# Fitting a minibinder to a helical face of rubrerythrin

A leucine stands out among the lysines and glutamates on one helical face of rubrerythrin from Thermodesulfobacteriota. That face is the target for a 64-residue minibinder. Nothing here has been tested at the bench: all structures and effects on binding are a model's predictions.

Target sequence: MPLINFGSILGFAEEIENQQLEFYNDVLKNSDCHACHAPFETFAKAAKKRVKEVLRVRRENVTEMILETIEGFERKAFLITLEDVSAMAPRAVAHNALELSNRSISFYKEAAQRLKGQAEVALALKNLAKKHGKELKKLQEL

Starting binder: SPDNALLLRLYQQVARQFGIEDQDEFDELLDLFLAEDDGEDDMSDEESAARFAAWLQRYREENQ

A model of the two together, with the target as the first chain:
């Protein structure tokens, strides 16, 4: 389904942030990944804060007028399907964590560009991309 | 958000102090700054703007 306006874009942002939150929480249930639980607990807390930020942006901008629909911005380009995370080998956990972060960075950068006419919303999306970029760097150091 | 509006105005004021008034140039430079900046997630809007100003100063010196 296409991401045609502010509402659908922020709705998908909420979806992918909840996916990352659930992923991090499920890593904490994975007994094979005990050595990495402390950083993943931190990532889960950060993801929860980002969900709240997305909800705040939606709530505070619900009355924004979008005069034109967006074309060529497709949610399917940003979908990731995950297997049972609590049973993943540690190498697969690390791979999927990096994939989710790279996906979210790409999504937020494109979303900010597509909504650049709404400068305050675009800045919020750029800041979310920045937070994912910092998290990616931490993941690469594990 | 009121917080995002203030932060945006502060970034724009910093850019104007460096003679950057073209919107596309501002957006591009702000994107580069945000990609490189390692500042704390909870720093104040004023601190964020100060970091942007310092980054622009270094950027200009490196690209003369």
């Amino acid at each position: 389904m296409p991401l045609i306006n502010f509402g659908s874009i922020l709705g998908f942002a909420e979806e992918i942030e909840n996916q990352q939150l659930e992923f991090y929480n499920d890593v904490l249930k994975n007994s094979d990944c005990h050595a990495c639980h402390a950083p993943f607990e931190t990532f889960a807390k950060a993801a929860k804060k980002r969900v709240k930020e997305v909800l705040r942006v939606r709530r505070e901008n619900v009355t924004e007028m979008i005069l034109e629909t967006i074309e060529g911005f497709e949610r399917k380009a940003f979908l990731i399907t995950l297997e049972d995370v609590s049973a993943m080998a540690p190498r697969a956990v690390a791979h999927n964590a990096l994939e989710l972060s790279n996906r979210s960075i790409s999504f937020y950068k494109e979303a900010a560009q597509r909504l650049k006419g709404q400068a305050e919303v675009a800045l919020a999306l750029k800041n979310l991309a920045k937070k994912h970029g910092k998290e990616l760097k931490k993941l690469q150091e594990l | 958000s009121p917080d995002n509006a203030l932060l945006l105005r502060l970034y724009q004021q910093v850019a104007r102090q460096f003679g950057i008034e073209d919107q596309d140039e501002f957006d591009e430079l702000l994107d580069l700054f945000l990609a490189e900046d390692d500042g704390e997630d909870d720093m104040s809007d004023e601190e964020s703007a100060a970091r942007f100003a310092a980054w622009l100063q270094r950027y200009r010196e490196e690209n003369q």

The leucine is the target's L123. At the start, the binder's helix 1 rests L7 and Y11 against it, while helix 2 and the following loop meet the target's K126, K130, K131 and K134. Each trial edits the best design so far and is compared with it.

## The two helices and the N-terminus

What does L8E do in helix 1? It scores below the starting design and is dropped. The binder's L8 lies against the target's A119, whereas with glutamate the model cannot place the binder reliably. A charge is probably ill suited to this small nonpolar patch.

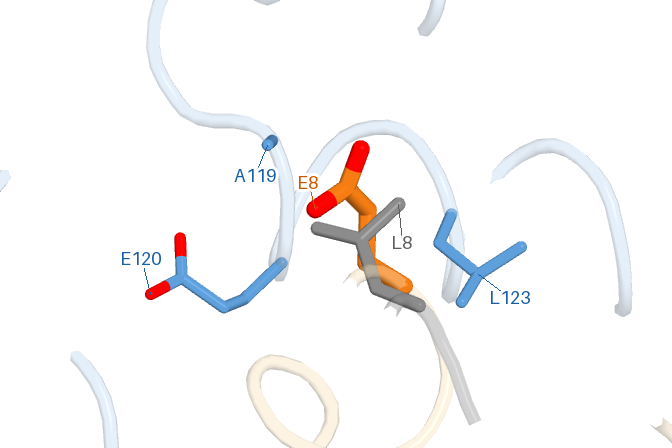
L8E near the target's A119, E120 and L123, with the old side chain gray, the new one orange and target residues blue. The close-ups each come from a single predicted structure, whose polar contacts are dashed; only those that persist from model to model count as bonds in the text.

How does A35D fare in helix 2? It scores above the starting design and is carried forward. Alanine has no lasting contact with the target, but aspartate forms a salt bridge with the target's K109, the likely source of the gain.

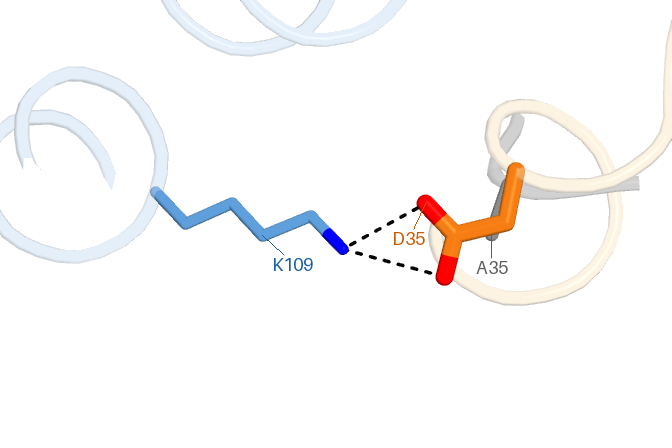
A35D beside the target's K109.

What about L34I with E36K, also in helix 2? The pair is predicted to be harmful and is discarded. Isoleucine meets the target's K126 and K130 just as leucine does, while K36 loses the glutamate's faint contact with the target's K137. The binder's D37 trades packing against K130 for a backbone hydrogen bond to it. Either altered branching or reversed charge could be responsible.

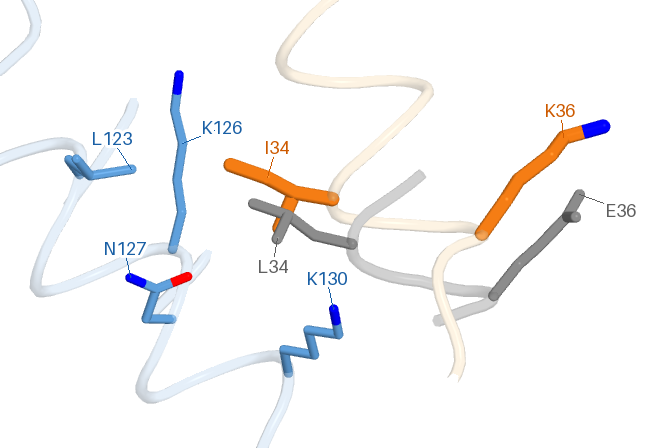
L34I, from the pair with E36K, near the target's L123, K126, N127 and K130.

Does P2I matter in the N-terminal loop? It is predicted to be harmless but no help, so proline stays. Proline has no persistent contact here, and isoleucine only grazes the target's R56 and E60, apparently too lightly to count.

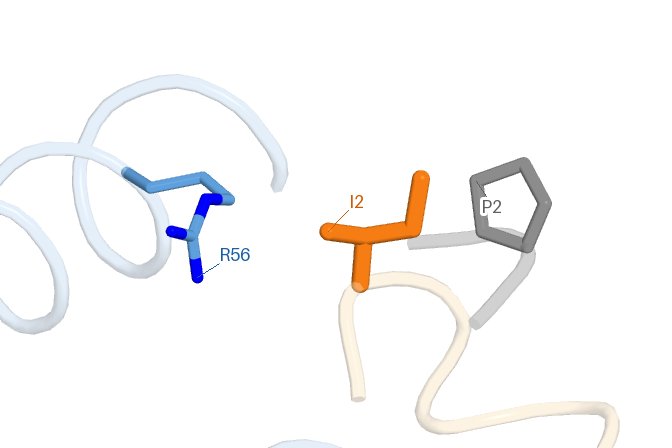
P2I near the target's R56, with the old binder laid onto the new pose.

What comes of V14A in helix 1 together with E28R in helix 2? The pair scores above the best design so far, and both edits are kept. Neither position holds a contact with the target before or after, so contacts do not explain the gain. Alanine and arginine both suit helices, but any effect on the fold is a guess, and neither edit can be credited alone.

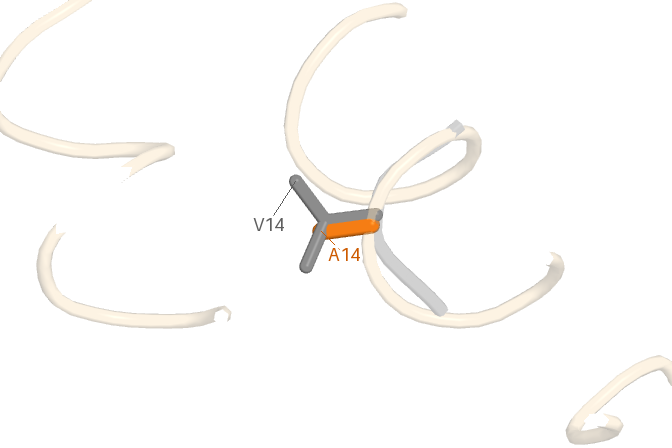
V14A, with no target residue close enough to draw.

## Helix 2 and the target's lysines

How does the binder take D31E? This edit is predicted to be harmful and is set aside. D31 forms a salt bridge with the target's K126, whereas the longer glutamate leans against K109 instead. The binder's D24 gains a bridge to the target's K116, but its N4 and A5 lose contact with A124 and E120, respectively. Reach seems to matter as well as charge.

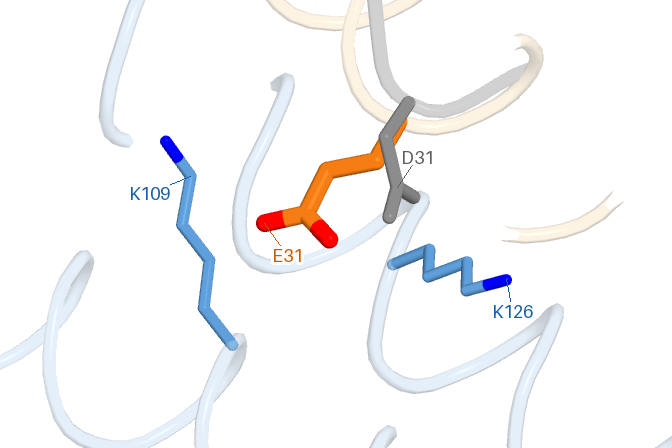
D31E with the target's K109 and K126.

What happens with D35N plus D38R in the following loop? Together they score below the best design so far, and neither stays. The salt bridge to the target's K109 becomes a neutral hydrogen bond. D38 just brushes the target's K134, while arginine brings a positive charge close to K137. Both changes look electrostatically unfavorable, though their effects cannot be separated.

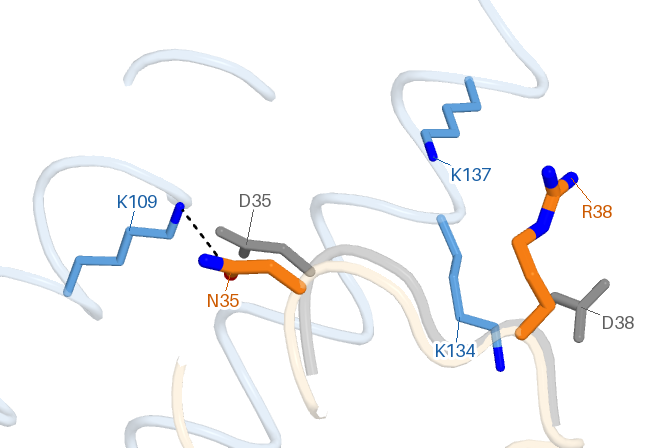
D35N and D38R near the target's K109, K134 and K137.

And D35A on its own? Restoring alanine is predicted to be harmful, so aspartate remains. The bridge to the target's K109 disappears, leaving a faint touch on K137, and new packing between the binder's L8 and the target's L123 evidently does not compensate. This mirrors A35D and supports the value of the bridge.

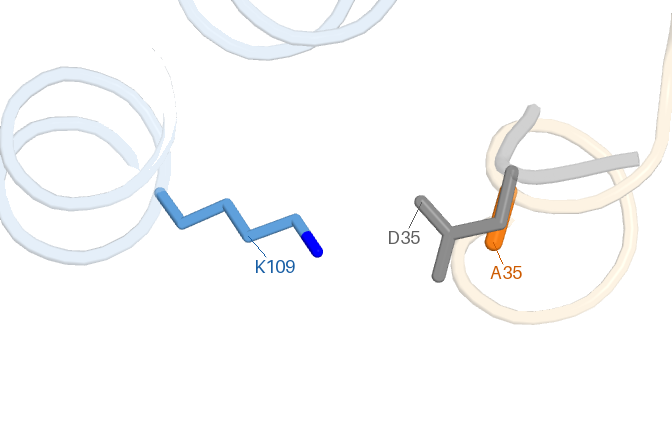
D35A beside the target's K109.

## The surface from L123 to K137

What is the effect of Y11W in helix 1? It scores far below the best design so far and is dropped. Tyrosine rests on the target's L123, but tryptophan leaves no dependable binding pose. The larger ring may not fit the same space.

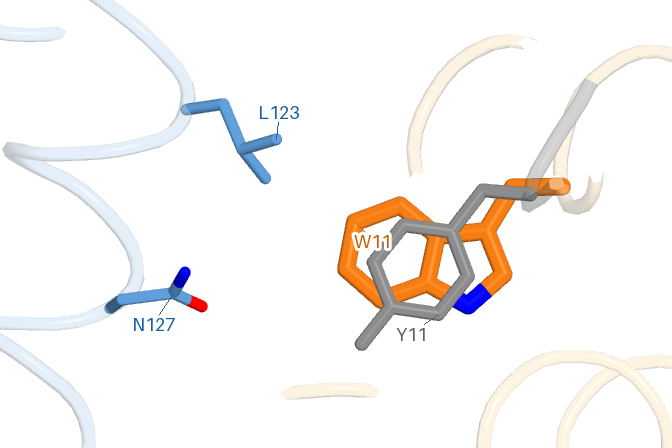
Y11W near the target's L123 and N127.

How do Y11R and D31E fare together? They are predicted to be very harmful, and neither is kept. Tyrosine's packing on the target's L123 and aspartate's bridge to K126 give way to an uncertain placement. D31E alone does less damage, which suggests that arginine adds to it, perhaps by replacing a flat ring with a flexible, charged chain.

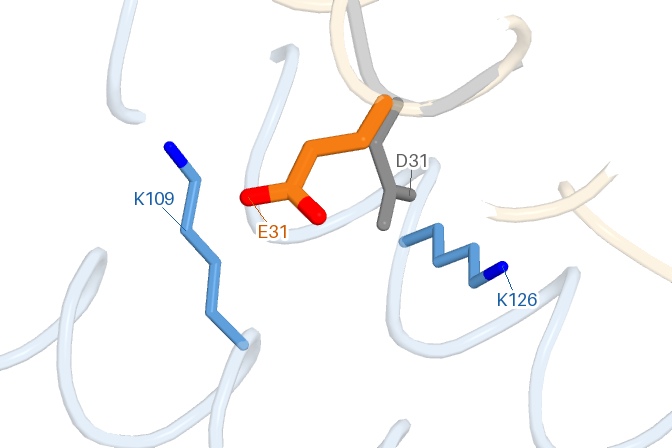
D31E near the target's K109 and K126, with the variant laid onto the earlier design's pose.

What does D38W do in the loop after helix 2? It scores far below the best design so far and is discarded. Where aspartate only skims the target's K134, tryptophan lies across G133, K134 and K137, and the binder's L8 picks up E120. These added contacts do not explain the decline. As with D38R, losing a negative charge near lysines may be costly.

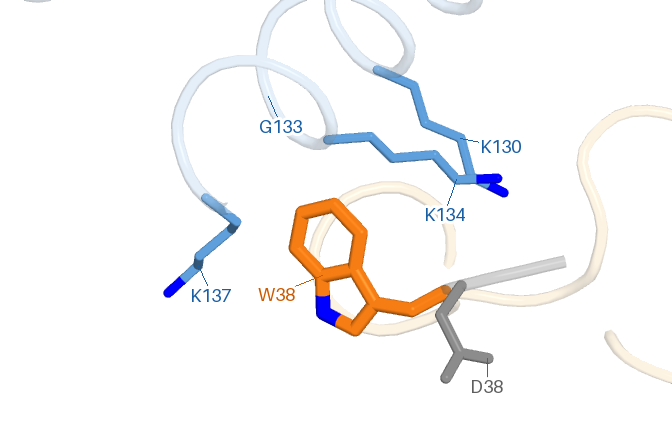
D38W with the target's K130, G133, K134 and K137.

What follows from L34Q in helix 2? The model predicts it to be very harmful, so leucine stays. L34 nestles against the target's K126 and K130, whose long carbon stems can serve as nonpolar surface. Glutamine keeps K130 and hydrogen-bonds to the target's N127, but loses K126. The polar bond seems a poor substitute for that packing.

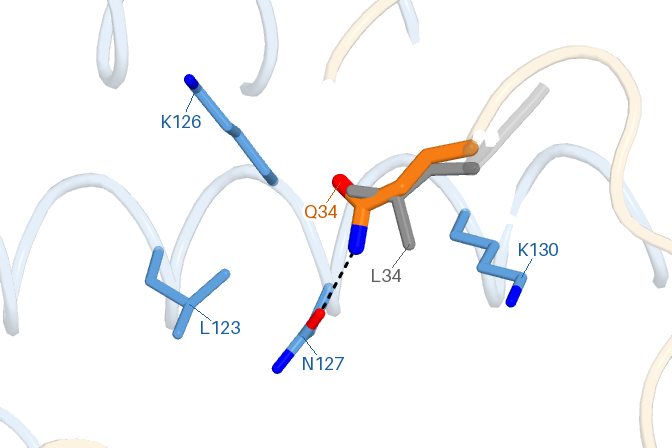
L34Q among the target's L123, K126, N127 and K130.

How about L30F, one helical turn earlier? It scores below the best design so far and is not retained. Leucine hardly reaches the target's L123, while phenylalanine presses against both L123 and K126. The binder's N4, however, loses the target's A124, so the ring may nudge helix 1 out of position.

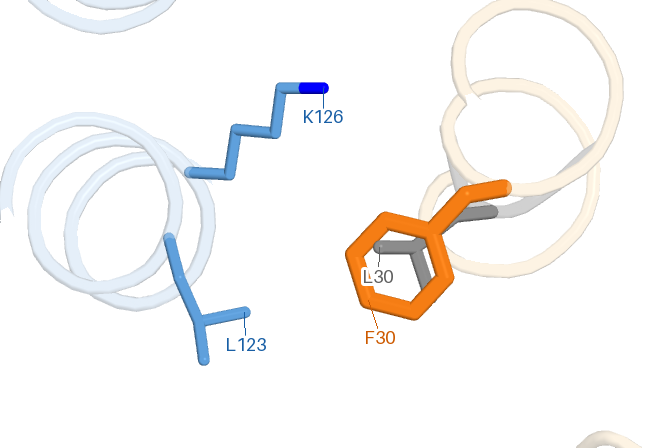
L30F beside the target's L123 and K126.

What does L34E bring? It scores far below the best design so far and is dropped. Leucine's packing against the target's K126 and K130 is replaced by a pose the model cannot settle. Although acids can pair with lysines, this result and L34Q suggest that the position needs a nonpolar side chain.

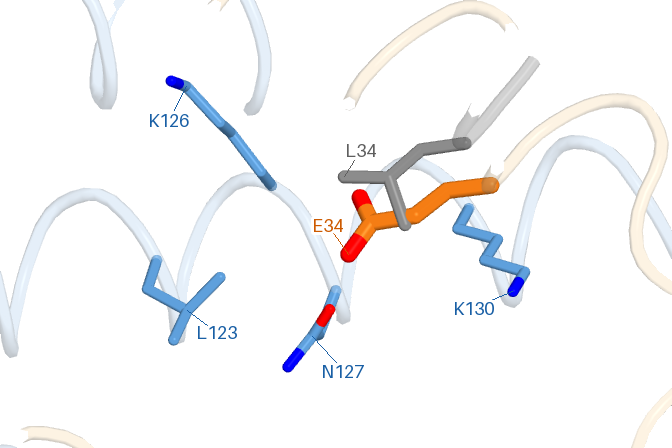
L34E near the target's L123, K126, N127 and K130.

What of L7F in helix 1 with E40I in the loop after helix 2? The combination is predicted to be very harmful and is abandoned. L7 sits against the target's L123 and E40 lightly touches K134, but the variant has no trustworthy pose. Crowding at L123, the lost acid, or both could be the cause.

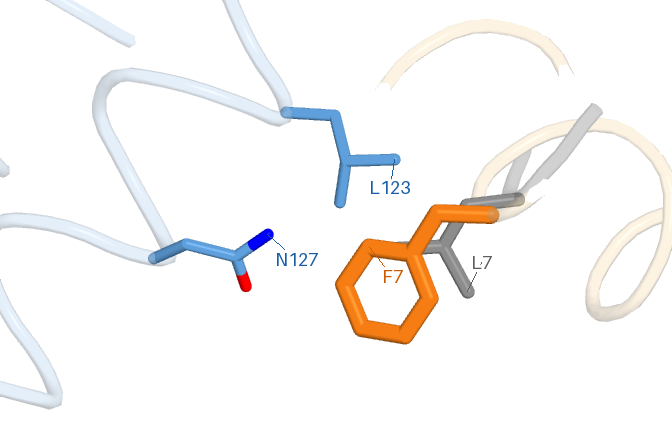
L7F near the target's L123 and N127.

## The start of helix 1 and the end of helix 2

How does N4Y fare early in helix 1? It scores far above the best design so far and is carried forward. Asparagine contacts the target's E120 and A124. Tyrosine keeps both, extends to E53, L123 and N127, and hydrogen-bonds to E53. The binder's S1 and L8 also gain packing against the target's R56 and L123, respectively. A polar-tipped ring appears well suited to spanning these neighboring target helices.

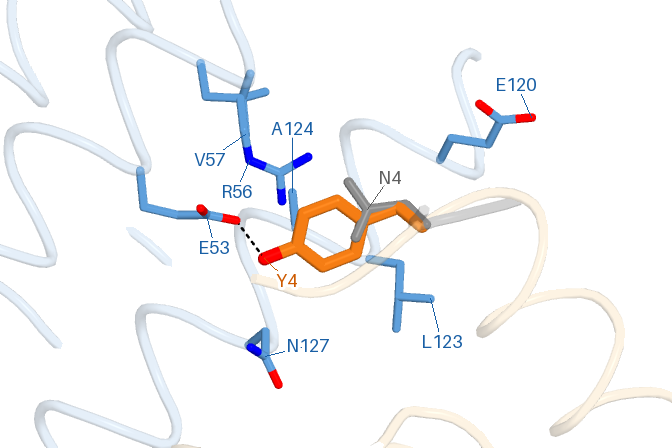
N4Y among the target's E53, R56, V57, E120, L123, A124 and N127.

What do A5F in helix 1 and D35H in helix 2 do together? The pair is predicted to be harmful and is left out. Phenylalanine meets the target's E120 as alanine does, while histidine gives up the K109 bridge for glancing contacts with K109 and K137. The binder's L8 gains the target's E120, but its S1 loses R56. The missing bridge fits the other results at position 35, though A5F may also contribute.

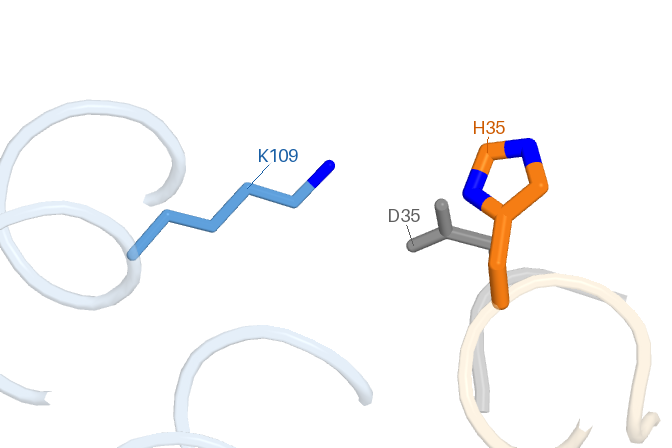
D35H beside the target's K109.

## What this target wants

The best design overall carries N4Y, V14A, E28R and A35D. It scores far above the start, with a confidently predicted interface.

Final binder: SPDYALLLRLYQQAARQFGIEDQDEFDRLLDLFLDEDDGEDDMSDEESAARFAAWLQRYREENQ

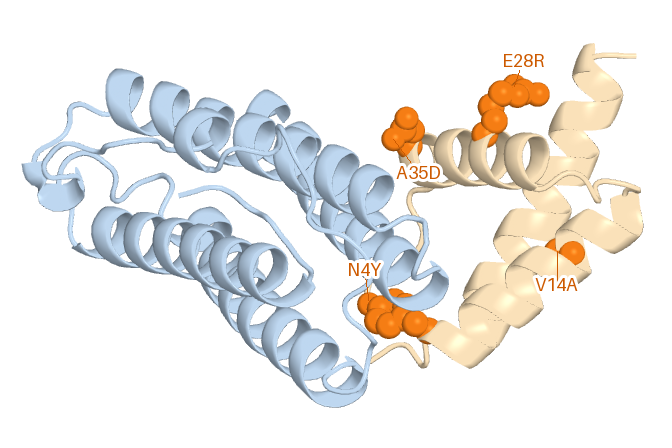
The final complex, with the target pale blue, the binder pale orange and side chains that differ from the start as orange spheres.

The predictions favor a binder that surrounds the target's L123 with Y4, L7, L8 and Y11. Position 4 benefits from a tyrosine reaching the target's E53, position 8 prefers leucine to an acid, and position 11 prefers tyrosine to tryptophan.

On helix 2, they favor leucine at 34 against the stems of the target's K126 and K130, flanked by aspartates at 31 and 35 that pair with K126 and K109, respectively. The binder's D37 and D41 continue this pairing with K130 and K134, though neither is edited here.

The predictions argue against polar side chains at 34, a longer acid at 31, removing the acid at 35, and larger rings at 11, 30 or 38. Positive charges near the target's lysines also look unpromising, although they appear only in paired edits. Extra contact is favored at position 4 but not at 30 or 38, so where it is added seems to matter more than how much.